# Tuning a minibinder against an SCP2 domain protein

The starting design is an 83-residue minibinder, and its target is an SCP2 domain-containing protein from Hyphomicrobiales. Nothing here was measured in a lab: both structures and outcomes are computer predictions.

Target: MTPSPDATDDAVTRAFAGLPALLDEAPRLVARGRLLDCDCLIGPMARPFHAAIRAGRIVELAPSPVLMRSWRFSYRATPQAWSAYWQAEPKPGWHDLLALTKRGEAVLEGDLHPFMAHLQYFKDLLALPRQHFAAAVS

Starting design: SNHLRLGPYNEDGTPKTEEEKQQARDEFLEQFKEYIQSLRKEGLFSEEQIEEEGFLGFADLMTMFSDLYTEEELREIFEEVIN

Folding the sequences together gives this model.
Amino acid sequence: MTPSPDATDDAVTRAFAGLPALLDEAPRLVARGRLLDCDCLIGPMARPFHAAIRAGRIVELAPSPVLMRSWRFSYRATPQAWSAYWQAEPKPGWHDLLALTKRGEAVLEGDLHPFMAHLQYFKDLLALPRQHFAAAVS
Amino acid sequence: SNHLRLGPYNEDGTPKTEEEKQQARDEFLEQFKEYIQSLRKEGLFSEEQIEEEGFLGFADLMTMFSDLYTEEELREIFEEVIN
Repeated sequence: MTPSPDATDDAVTRAFAGLPALLDEAPRLVARGRLLDCDCLIGPMARPFHAAIRAGRIVELAPSPVLMRSWRFSYRATPQAWSAYWQAEPKPGWHDLLALTKRGEAVLEGDLHPFMAHLQYFKDLLALPRQHFAAAVS
Repeated sequence: SNHLRLGPYNEDGTPKTEEEKQQARDEFLEQFKEYIQSLRKEGLFSEEQIEEEGFLGFADLMTMFSDLYTEEELREIFEEVIN
């Protein structure tokens, strides 16, 4: 029942590419990030996106390569970890961004102050694909 | 610091030693302390406010560090930072 690694990677990349549209439809989440201005890397381990966040909205989401773009912090995880995180009822240890990091499935890197100060915002933002992800993969 | 990297591998893909893992976790705690201290300069700061604002809190520290510190040790670290 597990999709191939390539299919999982493609579905995860597509879910991240759709993130600005999902966020635009989540006004309470945008409001939570009202004081957040931050450039960050988010996405699959090998090919993250550069997200420019201003007042809690993603105003630009650029695909890899991102080598010439500055960013404050990076949160990248394996496609398998994202797939597990986006299950409707994720298993313990796969349900939380910091748990994924501790498991070695995610890398958290950089100046972490915006991540720490807005942790619930990022948890909710990065969980937005949960709404539709299982349907898209099946 | 932009050089902080939490994860099981170094930037070049080699596995971290136990010392490198410890150093990265120590740097994470230092960034946490620096951020909380900067917020405290602007006002009082309680565990309830940390939860209400959605900031990284005690449960998140337990998630990250329960293999290195006891709950009591982490509570002491957390209390020192917020008080």

The binder's N-terminal loop runs along a target strand, with Leu4 and Leu6 making backbone hydrogen bonds to target Gly110 and Leu108. The binder's first helix lays Phe28, Phe32 and Tyr35 against a target helix bearing Leu112, His113, Met116 and Ala117. Its second helix reaches target Leu98 and Leu119, while binder Asp60 and Asp67 form salt bridges with target Lys123 and Lys102.

Each mutant is compared with the parent sequence, the best design up to that point.

## Pro8 to Phe

If Pro8 becomes Phe, the binder is predicted to bind the target better. In the N-terminal loop, proline touches target Gly104, and the larger ring also reaches Arg103. That extra surface may help, although binder Gln31 loses its contacts with target Gly110 and Leu112, and binder Arg25 now sits near the like-charged target Lys102. This mutant becomes the parent sequence.

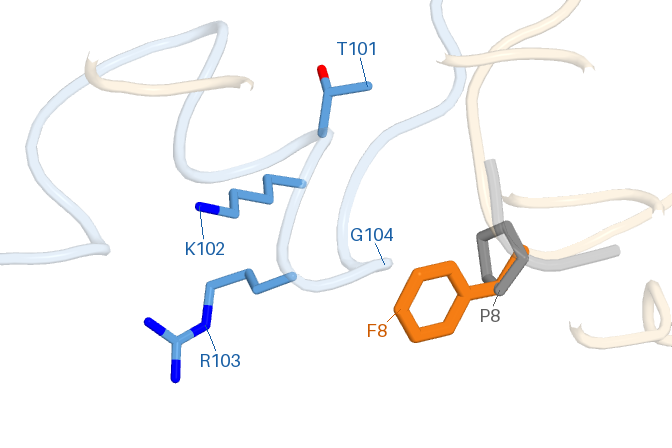
Pro8 to Phe beside target Thr101 to Gly104, with the old side chain gray, the new one orange and target residues blue. Throughout, dashed lines are the polar contacts of just the one model drawn; some don't hold up in repeat predictions, and the text doesn't count them.

## Glu42 to Ser, Gly57 to Lys, Asp60 to Glu

Under these substitutions, the modelled interface becomes far weaker, with no reliable placement of the binder. Glu42 in the first helix and Gly57 in the second have no steady target contact in the parent sequence, whereas Asp60 pairs with target Lys123. This mutant alone cannot say which change matters.

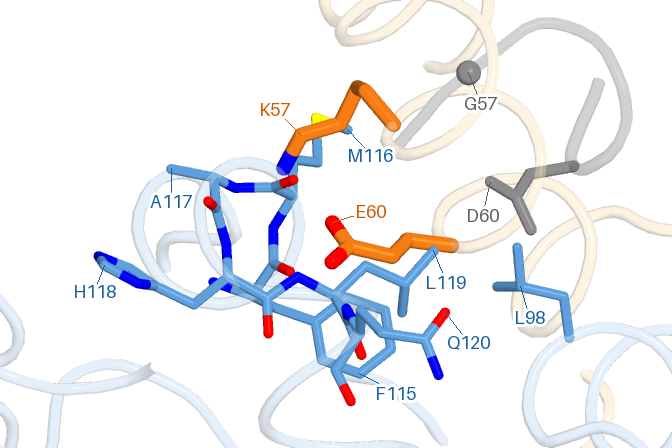
Asp60 to Glu and Gly57 to Lys, overlaid on the parent pose near target Leu98, Met116 and Leu119.

## Arg25 to Leu, Gly57 to Lys

This mutant shows sharply reduced predicted binding. In the first helix, Leu25 removes the like-charge pairing with target Lys102 but makes no lasting contact. Lys57 introduces another such pairing, with target Lys123, and binder Phe8 shifts from target Arg103 and Gly104 to Lys102. Repulsion could contribute, but the two substitutions are not separated here.

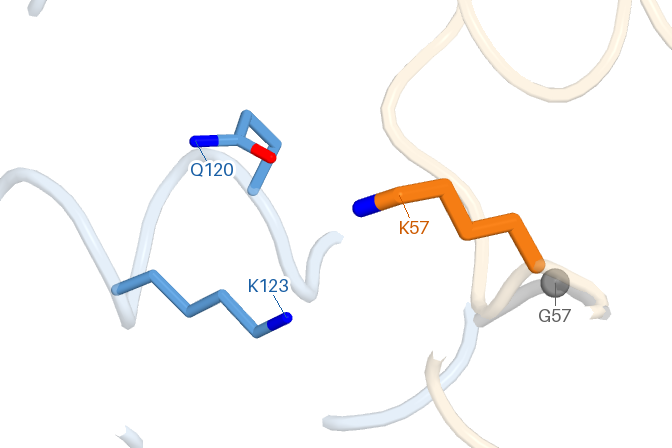
Gly57 to Lys near target Gln120 and Lys123.

## Tyr35 to Trp, Met64 to Phe, Asp67 to Glu

Relative to the parent sequence, this trio is predicted to strongly disfavor complex formation, and the binding pose becomes uncertain. Tyr35 normally rests on target His113, Met116 and Ala117, Met64 on Leu98, and Asp67 on Lys102. All three side chains grow, so crowding is plausible.

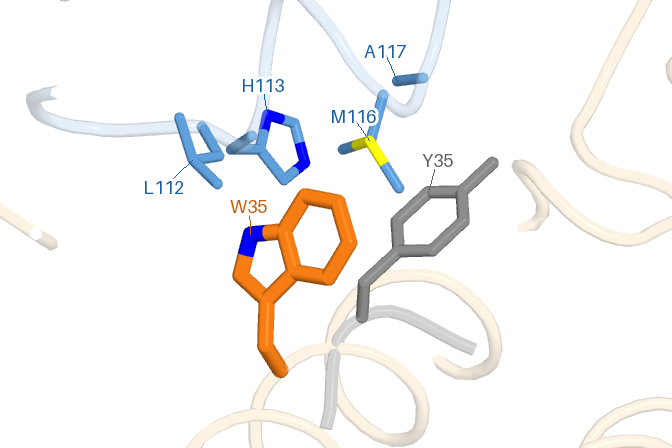
Tyr35 to Trp beside target Leu112, His113, Met116 and Ala117.

## Tyr35 to Glu, Leu56 to Ala

With these changes, the binder is expected to bind much worse, and no dependable pose emerges. Both parent residues lie against target Met116, and Leu56, in the second helix, also covers Leu119. Swapping a ring for a charge and trimming a leucine probably strips cover from this greasy patch.

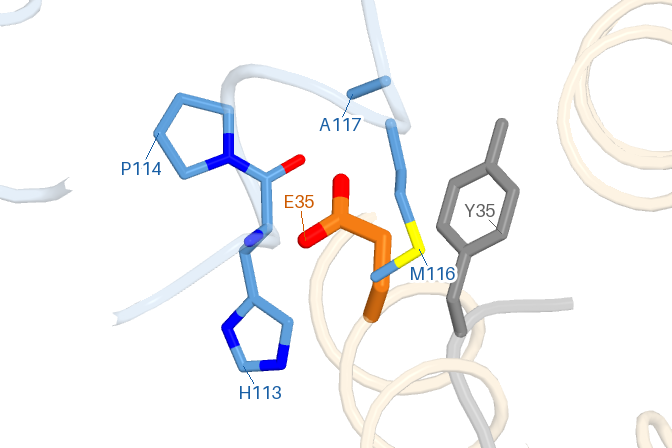
Tyr35 to Glu beside target His113, Pro114, Met116 and Ala117.

## Arg5 to Gly, Glu52 to Lys, Ser66 to Ile

The computed interface weakens greatly under this set, leaving the binder's position unresolved. Arg5 lies across target Val107 and forms a salt bridge with Glu109, despite the nearby target Arg76. Glu52 and Ser66 only graze the target. Glycine would lose that bridge and loosen the loop, making it a likely but unisolated cause.

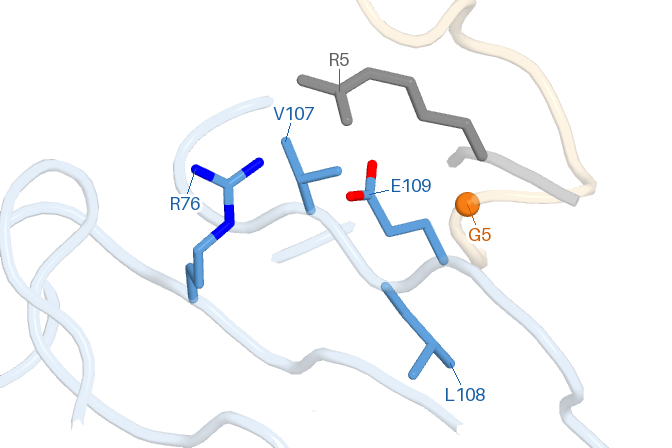
Arg5 to Gly beside target Arg76, Val107, Leu108 and Glu109.

## Asp60 to Glu

The Glu60 mutant shows reduced predicted binding. Like aspartate, glutamate touches target Leu98 and Leu119, pairs with Lys123 and sits near the like-charged Asp96. Elsewhere, binder Leu6 leaves target Thr101 and binder Phe8 picks up Lys102. These small shifts do not clearly explain the loss.

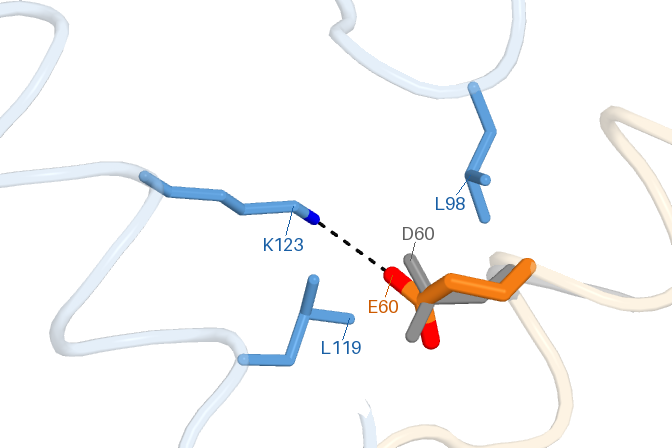
Asp60 to Glu among target Leu98, Leu119 and Lys123.

## Gly57 to Lys, Asp60 to Glu

Against the parent sequence, this pair seems to favor the modelled complex. Where glycine had no steady partner, Lys57 lays its chain on target Met116 and hydrogen-bonds to that residue's backbone. Glu60 keeps the contacts of Asp60. Binder Gln31 regains target Gly110 and Leu112, although the N-terminal loop sheds some packing.

Since Glu60 alone fares worse, Lys57 makes the difference in this background. The same pair did badly alongside Glu42 to Ser, which implicates that substitution. Lys57 and Glu60 are both carried forward.

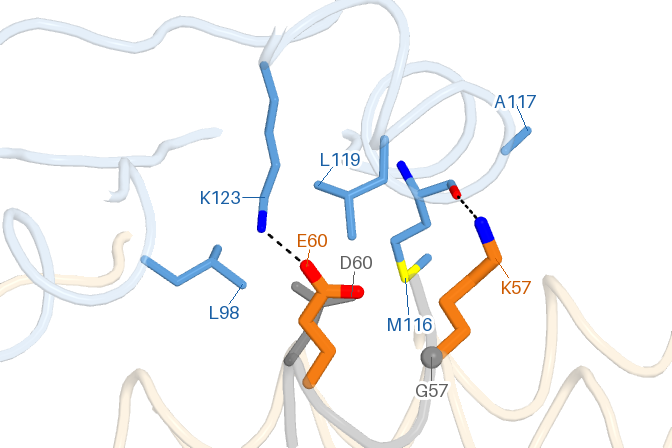
Asp60 to Glu and Gly57 to Lys beside target Leu98, Met116, Leu119 and Lys123.

## Glu18 to Asp, Arg25 to Leu

If both are made, the binder is predicted to bind far worse, without a trustworthy pose. Neither of these first-helix positions holds a steady target contact in the current parent sequence, so the interface offers no explanation.

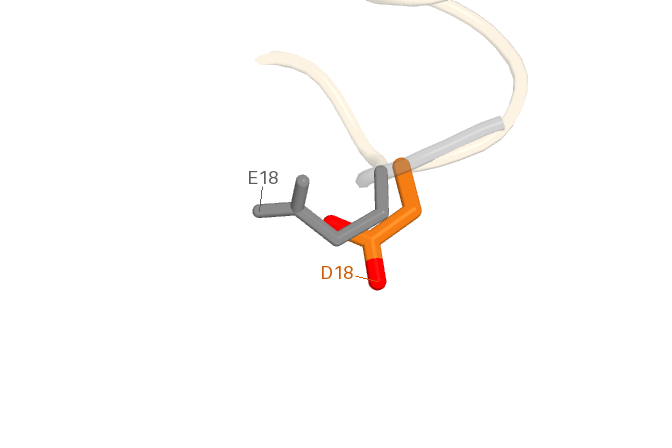
Glu18 to Asp, overlaid on the parent pose, with no target residue close enough to draw.

## Leu4 to Arg, Gln31 to Met, Lys57 to Glu

Under these substitutions, the predicted interface becomes much weaker. Arg4 keeps the backbone bond to target Gly110 but loses leucine's packing on Leu112. Met31 still touches target Leu112, but cannot make glutamine's hydrogen bonds to the backbone there and at Gly110. Glu57 loses the bond to target Met116 and only brushes it. A new salt bridge from binder Glu11 to target Arg76 apparently cannot compensate.

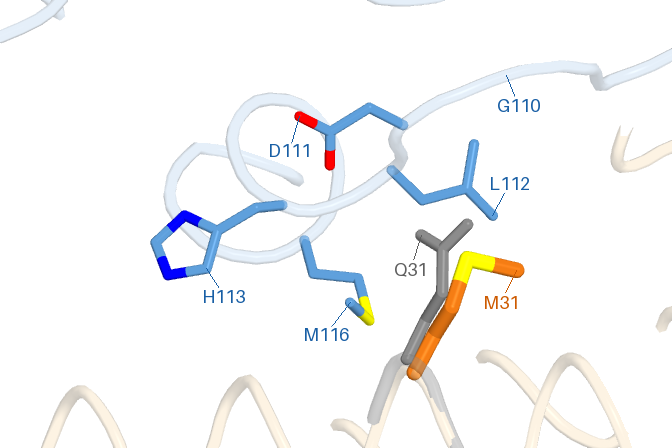
Gln31 to Met near target Gly110, Leu112 and Met116.

## Arg25 to Leu

The Leu25 mutant shows greatly reduced predicted binding. Neither side chain steadily touches the target, yet binder Arg5 loses packing on target Glu109, and binder Lys57 on Met116. The effect looks indirect, perhaps through the binder's own fold. It could also account for the poor showing of both earlier mutants containing Leu25.

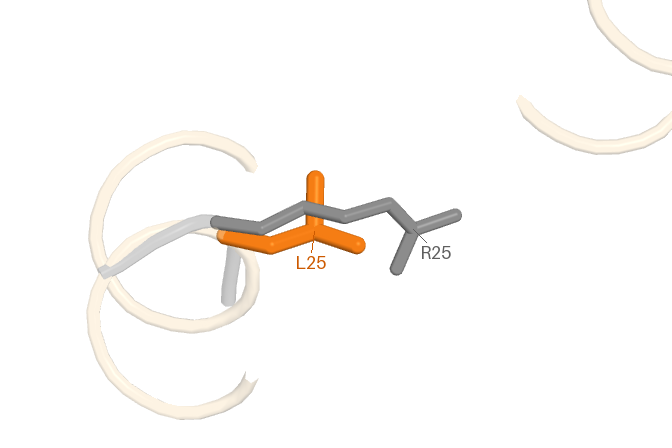
Arg25 to Leu, with the old binder overlaid on the new pose and no target residue close enough to draw.

## Leu4 to Phe, Phe32 to Trp, Lys57 to Met

Relative to the parent sequence, these changes appear to heavily disfavor the predicted complex, which has no settled arrangement. Leu4 normally meets target Leu112, while Phe32 and Lys57 meet Met116. Larger rings may not fit, and methionine lacks lysine's hydrogen-bonding tip.

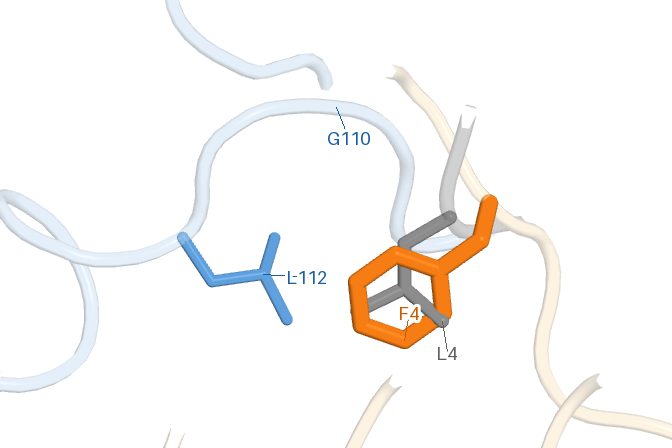
Leu4 to Phe, overlaid on the parent pose beside target Gly110 and Leu112.

## Phe28 to Pro, Phe32 to Leu, Tyr35 to Ile

With this trio, the binder is expected to bind far worse, and its placement is unreliable. In the parent sequence, Phe28 skims target Leu112 and Met116, while Phe32 and Tyr35 press on Met116. Losing all three rings shrinks that face, and proline may also distort the first helix.

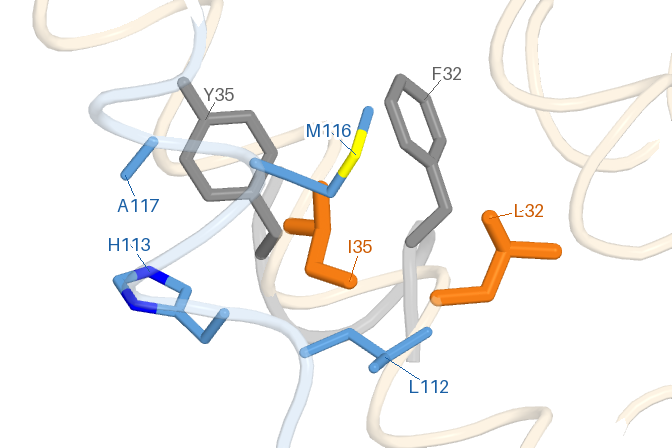
Tyr35 to Ile and Phe32 to Leu beside target Leu112, His113, Met116 and Ala117.

## Phe8 to Leu, Leu61 to Tyr, Met64 to Asp

Here the modelled interface becomes much weaker, with no credible pose. Phe8 makes only glancing contact in the parent sequence, but the two second-helix residues are well engaged: Leu61 with target Leu98, Met116 and Leu119, and Met64 with Leu98, Thr101 and Leu108. A bulky tyrosine and a charged aspartate probably suit this oily surface poorly.

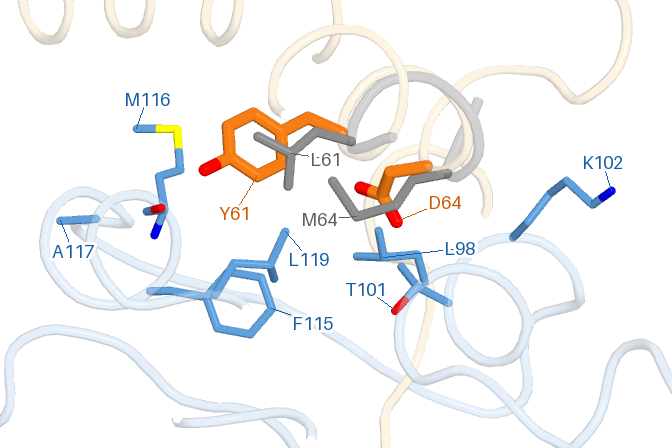
Leu61 to Tyr and Met64 to Asp, overlaid on the parent pose near target Leu98, Thr101, Met116 and Leu119.

## Phe8 to Pro, Glu42 to Ser

This mutant shows steeply reduced predicted binding. Proline settles against target Lys102 and Gly104, which phenylalanine only skims, and position 42 still has no steady partner. However, binder Arg5, Met64 and Asp67 lose packing on target Glu109, Leu108 and Lys102, respectively. Ser42 again accompanies a large drop, though its contacts do not show why.

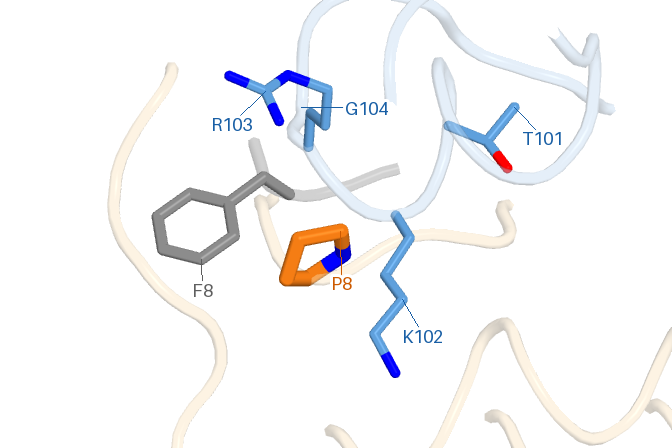
Phe8 to Pro beside target Thr101 to Gly104.

## Phe8 to Pro, Tyr9 to Phe, Glu18 to Asp

Compared with the parent sequence, this combination is predicted to favor complex formation. Pro8 rests on target Arg103 and Gly104, and Phe9 firms up tyrosine's glancing contact with Gly104. Asp18, like glutamate, has no steady target contact. The loop may sit more snugly, but no single substitution can take the credit. All three are kept.

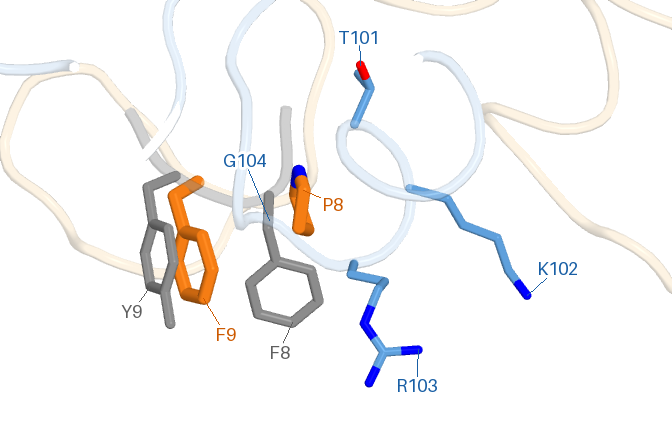
Phe8 to Pro and Tyr9 to Phe beside target Thr101 to Gly104.

## The best design

That last mutant is the best overall, with a confidently modelled interface and far better predicted binding than the start. It carries Tyr9 to Phe, Glu18 to Asp, Gly57 to Lys and Asp60 to Glu, with position 8 back at proline.

Final design: SNHLRLGPFNEDGTPKTDEEKQQARDEFLEQFKEYIQSLRKEGLFSEEQIEEEGFLKFAELMTMFSDLYTEEELREIFEEVIN

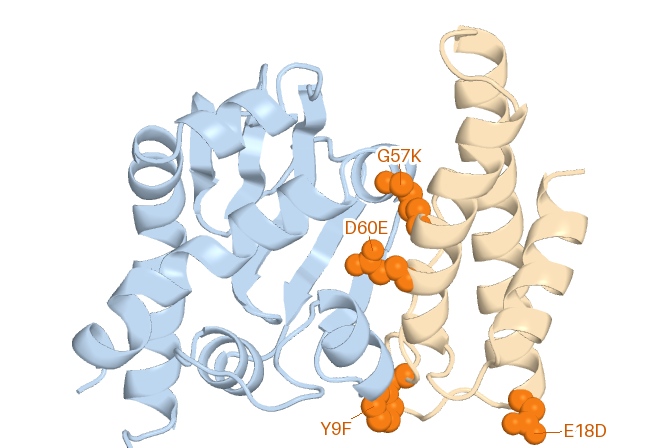
The final complex, with the target pale blue, the binder pale orange and side chains that differ from the start as orange spheres.

## What this target wants

The predictions favor nonpolar cover over target Leu98, Leu112, Met116 and Leu119, supplied by binder Leu4, the rings of Phe28, Phe32 and Tyr35, and Leu61 and Met64. Mutants that enlarge, shrink or charge these residues fare badly, though always with several changes at once.

Around that patch, they favor backbone pairing through binder Leu4 and Leu6, hydrogen bonds from Gln31 and Lys57 to the target backbone, and Pro8 with Phe9 against target Gly104. Complementary charges complete the site: binder Arg5 for target Glu109, Asp67 for Lys102, and Glu60 for Lys123, with Glu60 favored only alongside Lys57.

The predictions also argue against Arg25 to Leu and, less directly, Glu42 to Ser. A binder residue with no steady target contact is not necessarily free to change.